# Meeting an Acidic Surface: An Antibody on TsaE, One Step at a Time

One methionine stands out on this surface. It offers a greasy side chain in a neighborhood crowded with acids, so a binder here must satisfy both oil and negative charge. The target is TsaE, a tRNA threonylcarbamoyladenosine biosynthesis protein from a Chloroflexota bacterium. The binder is an antibody Fv with a heavy chain (HC) and a light chain (LC), numbered sequentially along each chain.

Both the structures and the verdicts here come from computation, so read every effect on binding as a model's reasonable guess, not a laboratory result.

Target sequence: MGTVHLEITTHSPEQTQEVGSSLGKLARIGDSIFLIGNLGAGKTCFTQGFAWGTGFDGYASSPSFVLVKEYDGRLKVYHIDFYRLDNIEEISELGIDDMMEEGVCVIEWADKAFDSLPQEHLLISFEHLAENERCLRFEPNGNRYQYITDKMREKWNSQ

Starting design: VH: QVQLVESGPALVKPTQTLTLTCSFSGFSGLFRYVSVSWIRQPPGKALEWLALIRFRDKKSYSSSLKTRLTISKDTSKSQVVLTMTNMDPVDTATYYCARNKHKPKYRASFFGLWGRGTLVTVSS VL: QPVLTQPPSASGTPGQRVTISCSGSSSDLGRYGVSWYQQVPGTAPKLLIYGNNQRPSGVPDRFSGSKSATSASLAISGLQSEDEADYYCAARGSNRERIYVFGGGTKLTVL

The methionine is target Met99. In the starting design, HC Tyr33 and HC Phe55 rest against it, while arginines and lysines from both chains reach the surrounding acids. Each step below changes the current lead, which at first is the starting design.

## 1. HC L30V

Q: HC Leu30, in CDR-H1, lies against target Leu67, a loop residue. What happens when a mutation trims it to valine?

A: The mutant is inferior by the score, so the starting design remains the current lead. The model no longer places residue 30 with confidence. Valine is greasy too but smaller, and probably has less surface to offer Leu67.

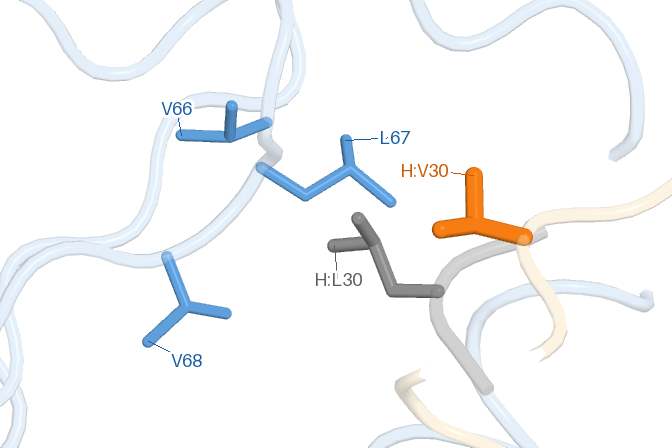
Close-up of HC L30V near target Val66, Leu67 and Val68, with the old side chain gray, the new one orange and the target's residues blue. Throughout, dashed lines are the polar contacts of just the one model drawn; a bond that most other predictions lack is treated as absent in the text.

## 2. HC G29S

Q: HC Gly29, next door in CDR-H1, has no lasting contact with the target. Does G29S, which adds a small polar side chain, matter?

A: By the score, the serine version is superior, and it becomes the current lead. Ser29 makes no steady target contact either. The one recorded change is nearby, where HC Val34 now rests against target Glu93. That is thin evidence, and the contacts don't really explain the gain.

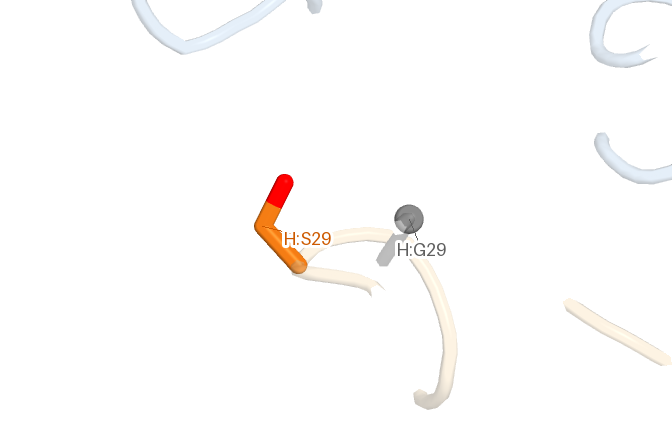
Close-up of HC G29S, with the old binder laid onto the new pose and no target residue close enough to be drawn.

## 3. HC V34R

Q: HC Val34, also in CDR-H1, places a greasy side chain against Glu93, a charged helix residue. What if V34R puts a long, positive one there?

A: This is superior by the score and is carried forward as the current lead. Arg34 forms salt bridges with target Glu90 and Glu93 and still packs against Glu93. HC His102 loses its contact with Gly95 along the way. The likely reason is charge: arginine complements two acids that valine cannot answer.

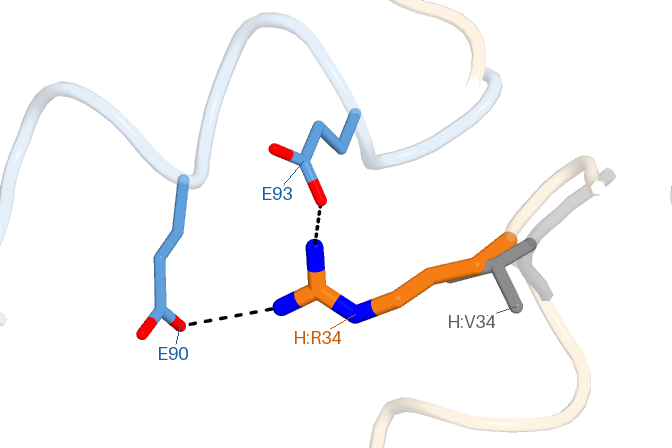
Close-up of HC V34R with target Glu90 and Glu93.

## 4. HC R99S/P104F

Q: Two CDR-H3 residues change together. HC Arg99 packs against Glu93 and forms a salt bridge with it, while HC Pro104 touches Ser116, Leu117 and Pro118. What does R99S/P104F do?

A: The pair proves superior by the score and becomes the current lead. Ser99 swaps the salt bridge for a hydrogen bond to Glu93. Phe104 keeps all of proline's neighbors and adds Ile96, Asp97 and Met100, plus a backbone-to-backbone hydrogen bond with Asp115. The larger aromatic side chain plausibly covers more of this mostly greasy patch, but the step cannot say how much each mutation contributes.

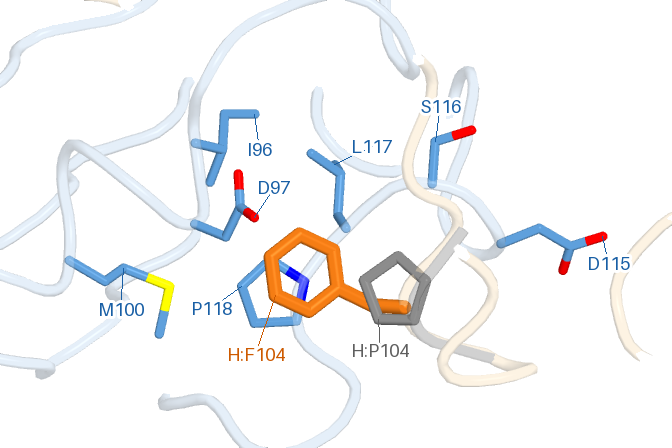
Close-up of HC P104F with target Ile96, Asp97, Met100, Asp115, Ser116, Leu117 and Pro118.

## 5. HC S28M

Q: HC Ser28 sits at the edge of CDR-H1 without a steady target contact. Can S28M, with its long greasy side chain, find one?

A: It finds none, and the score puts the mutant level with the current lead, which stays in place. With no lasting contact before or after, a flat result is unsurprising.

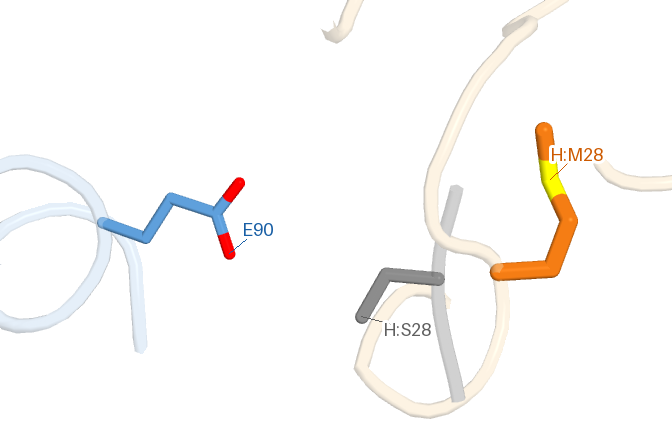
Close-up of HC S28M with target Glu90.

## 6. HC K58R/F104Y

Q: HC Lys58, in CDR-H2, bridges to Glu101 and Glu102. HC Phe104 fills the patch described in step 4. Both mutations, K58R/F104Y, look conservative, so does the interface tolerate them?

A: The double mutant is far inferior by the score, and the current lead is unchanged. Arg58 keeps a salt bridge with Glu101 but loses the one with Glu102. Tyr104 retains most of phenylalanine's contacts but not Met100. A new hydrogen bond from HC Ser35 to Asp98 does not make up for the change. Tyrosine's added polarity may suit the greasy patch poorly, though the two mutations cannot be separated here.

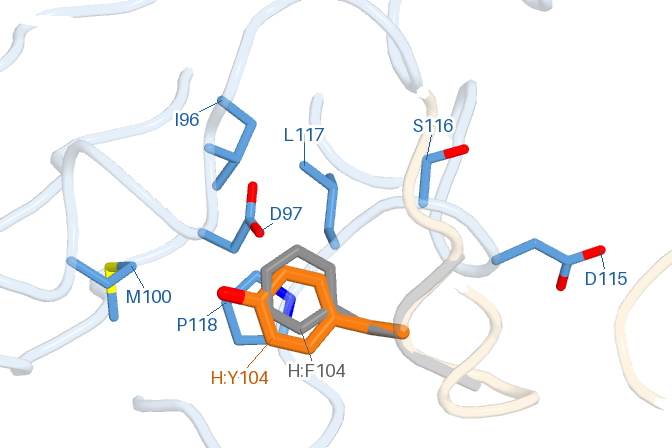
Close-up of HC F104Y with target Ile96, Asp97, Met100, Asp115, Ser116, Leu117 and Pro118.

## 7. HC F55L

Q: HC Phe55, in CDR-H2, lies over Tyr78, Asp98 and Met99. Does F55L, which gives up the aromatic ring, cost anything?

A: Leucine is superior to phenylalanine by the score, and this design becomes the current lead. Leu55 touches the same three target residues. Nearby, HC Tyr33 also reaches Tyr78, and HC Ser35 hydrogen-bonds to Asp98. Perhaps the smaller greasy side chain lets its neighbors settle better, but the contacts alone do not settle the matter.

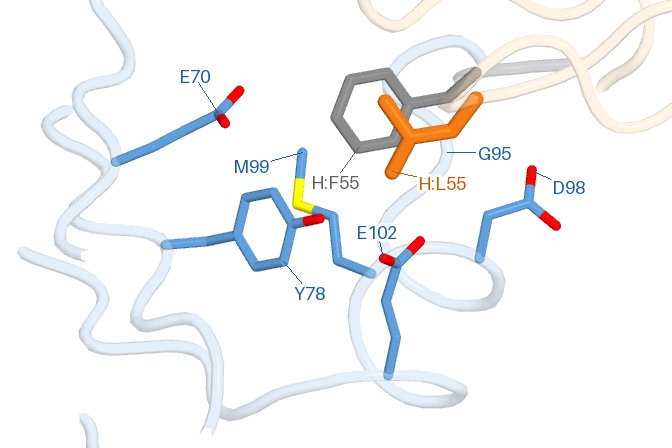
Close-up of HC F55L with target Glu70, Tyr78, Gly95, Asp98, Met99 and Glu102.

## 8. HC K105H

Q: HC Lys105, late in CDR-H3, forms a salt bridge and a backbone-to-backbone hydrogen bond with Asp115, and packs on Asp115 and Gln119. Can histidine take over in K105H?

A: Not according to the score, which rates it inferior; the current lead stays. His105 keeps the backbone bond and the packing on Asp115, but loses the salt bridge and the contact with Gln119. HC Phe104 also loses its backbone bond with Asp115. Histidine is largely uncharged at neutral pH, so it is probably a weaker partner for an acid.

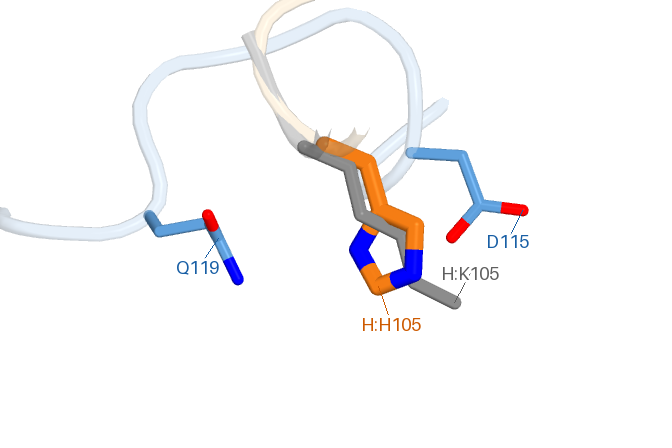
Close-up of HC K105H with target Asp115 and Gln119.

## 9. HC Y33V/F104R

Q: HC Tyr33, in CDR-H1, packs on Val68, Glu70, Tyr78 and Met99 and hydrogen-bonds to Glu70. HC Phe104 still fills its patch. What follows from Y33V/F104R?

A: A large drop: the pair is far inferior by the score, and the current lead holds. Neither new side chain is placed with confidence, so the contacts of both old ones vanish from the reliable picture. Losing two aromatic side chains at once is a plausible cause, but their shares cannot be divided.

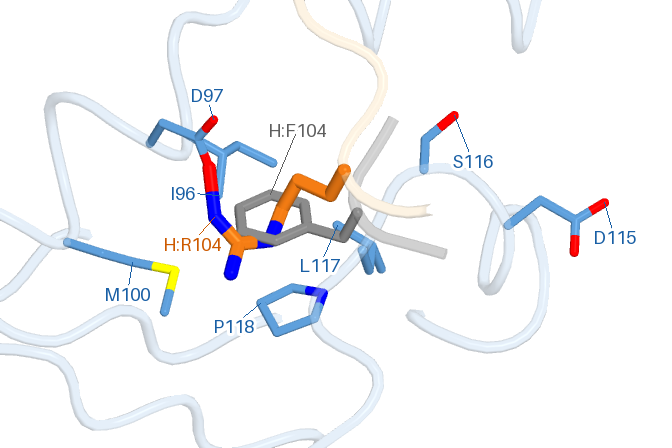
Close-up of HC F104R with target Ile96, Asp97, Met100, Asp115, Ser116, Leu117 and Pro118.

## 10. HC S35D

Q: HC Ser35, in CDR-H1, hydrogen-bonds to Asp98. What if S35D makes it an acid?

A: The mutant is inferior by the score, leaving the current lead as it was. Asp35 sits close to Asp97 and Asp98, negative beside negative. HC Tyr33 gains a backbone-to-backbone hydrogen bond with Gly95, and HC Lys58 gains a salt bridge with Glu102, yet neither rescues the design. Charge repulsion is the likely reason.

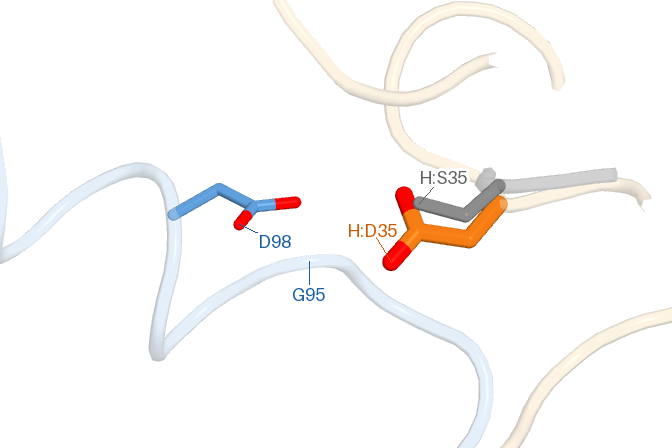
Close-up of HC S35D with target Gly95 and Asp98.

## 11. HC Y33A

Q: Here HC Tyr33 changes alone. How much rests on its contacts with Val68, Glu70, Tyr78 and Met99 when Y33A removes nearly the whole side chain?

A: A great deal, it seems, because alanine is far inferior by the score and the current lead remains. Ala33 only grazes Val68, Glu93, Leu94, Gly95 and Met99, and the hydrogen bond to Glu70 is gone. A new salt bridge from HC Lys58 to Glu102 does not compensate. Alanine is probably too small to replace tyrosine's broad surface.

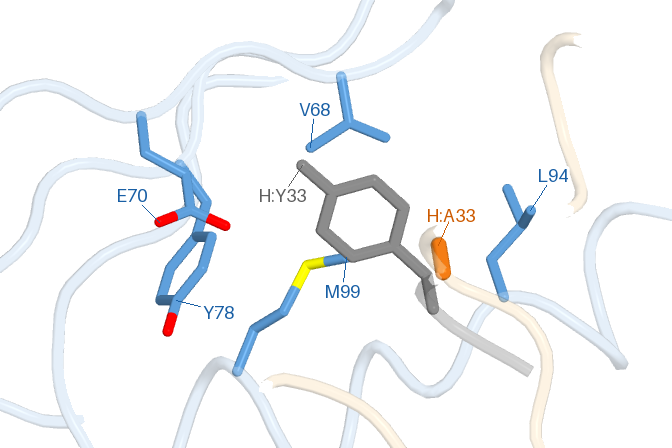
Close-up of HC Y33A with target Val68, Glu70, Tyr78, Leu94 and Met99.

## 12. HC S28T

Q: Back at HC Ser28, still without a steady target contact, does the gentle mutation S28T register?

A: Barely, if at all: the score finds the two about equal, and the current lead is kept. Thr28 makes no steady contact either, in line with a position that has little direct role.

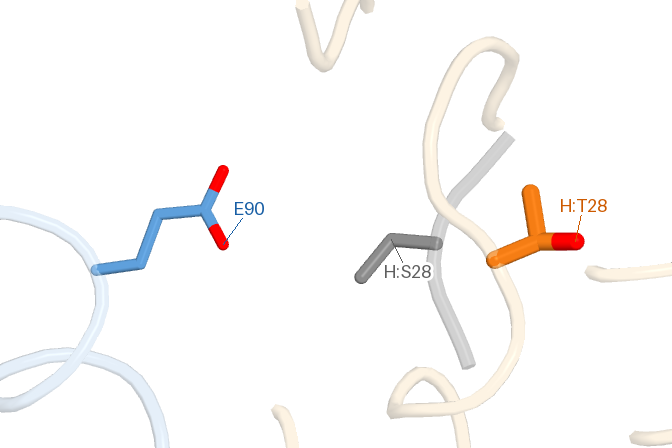
Close-up of HC S28T with target Glu90.

## 13. HC H102N/K105H

Q: HC His102, in CDR-H3, shares a backbone-to-backbone hydrogen bond with Ser92 and packs on Asp97. HC Lys105 holds Asp115 and Gln119 as in step 8. What does H102N/K105H do?

A: The combination is inferior by the score, so the current lead stands. Asn102 keeps the bond with Ser92 and trades packing on Asp97 for a hydrogen bond. His105 keeps its backbone bond and packing with Asp115, and its backbone now hydrogen-bonds to Gln119, but the salt bridge is lost again. HC Lys58 gains one with Glu102. Since K105H is also inferior alone, the missing charge may matter here too; the asparagine's share is unknown.

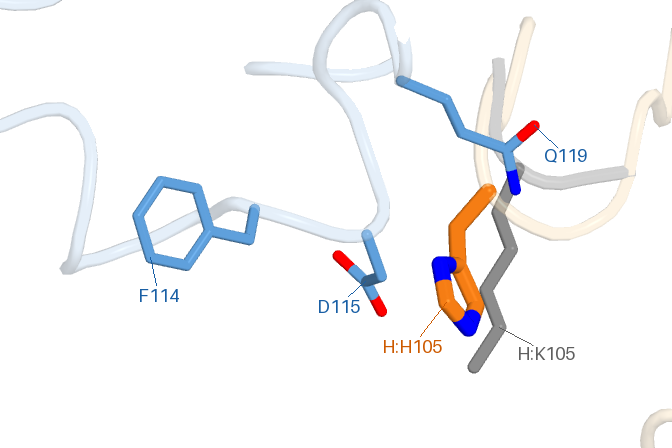
Close-up of HC K105H, from the double mutant, with target Phe114, Asp115 and Gln119.

## 14. HC Y33T/K58R

Q: HC Tyr33 has its usual contacts, and HC Lys58 bridges to Glu101. Can Y33T/K58R keep the interface together?

A: This pair is inferior by the score, and the current lead is retained. Thr33 still packs on Val68 and Met99, and its side chain hydrogen-bonds to the backbone of Leu94, but it loses Glu70 and Tyr78. Arg58 bridges to Glu102 instead of Glu101. Threonine's smaller, non-aromatic side chain probably covers less, though the arginine's part is not isolated.

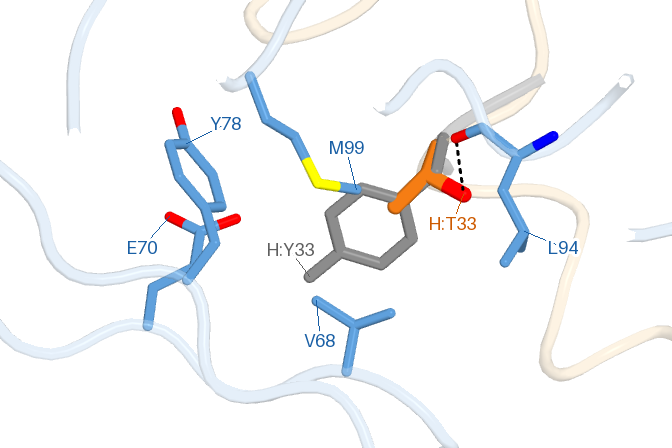
Close-up of HC Y33T with target Val68, Glu70, Tyr78, Leu94 and Met99.

## The overall best

The best design is the lead from step 7, carrying HC G29S, V34R, F55L, R99S and P104F. It is far superior to the starting design by the score, and its modelled interface is confident.

Final design: VH: QVQLVESGPALVKPTQTLTLTCSFSGFSSLFRYRSVSWIRQPPGKALEWLALIRLRDKKSYSSSLKTRLTISKDTSKSQVVLTMTNMDPVDTATYYCASNKHKFKYRASFFGLWGRGTLVTVSS VL: QPVLTQPPSASGTPGQRVTISCSGSSSDLGRYGVSWYQQVPGTAPKLLIYGNNQRPSGVPDRFSGSKSATSASLAISGLQSEDEADYYCAARGSNRERIYVFGGGTKLTVL

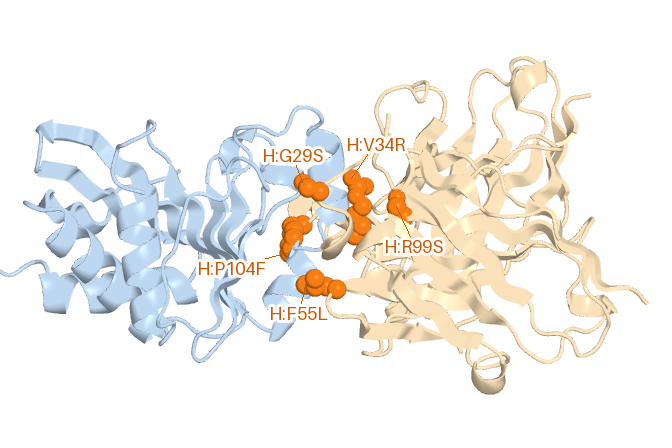
The whole final complex, with the target pale blue, the binder pale orange and the side chains that differ from the start as orange spheres.

## What this target wants from a binder

The predictions favor a greasy core ringed by positive charge. At HC 33 they favor tyrosine, which covers Val68, Tyr78 and Met99 and bonds to Glu70; every smaller replacement scores lower, and alanine does so on its own. At HC 55 leucine is preferred to phenylalanine over Met99, and at HC 30 leucine is preferred to valine beside Leu67. At HC 104, phenylalanine appears to suit the patch around Ile96, Met100, Leu117 and Pro118, but it was only ever changed alongside another residue, so that lesson is tentative.

Around this core, the predictions favor arginine at HC 34 for Glu90 and Glu93, and lysine at HC 105 for Asp115. Lysine at HC 58 also meets acids, but arginine was tried there only in pairs. HC Arg32, HC Arg54 and LC Arg98 also bridge to acids in the final model, though none was tested.

What to avoid, on the same evidence, is an added acid near Asp97 and Asp98, as at HC 35, and the loss of positive charge opposite Asp115. Changes at HC 28, which has no steady contact, appear to matter little. HC G29S is a reminder that a predicted gain can come without a contact to explain it.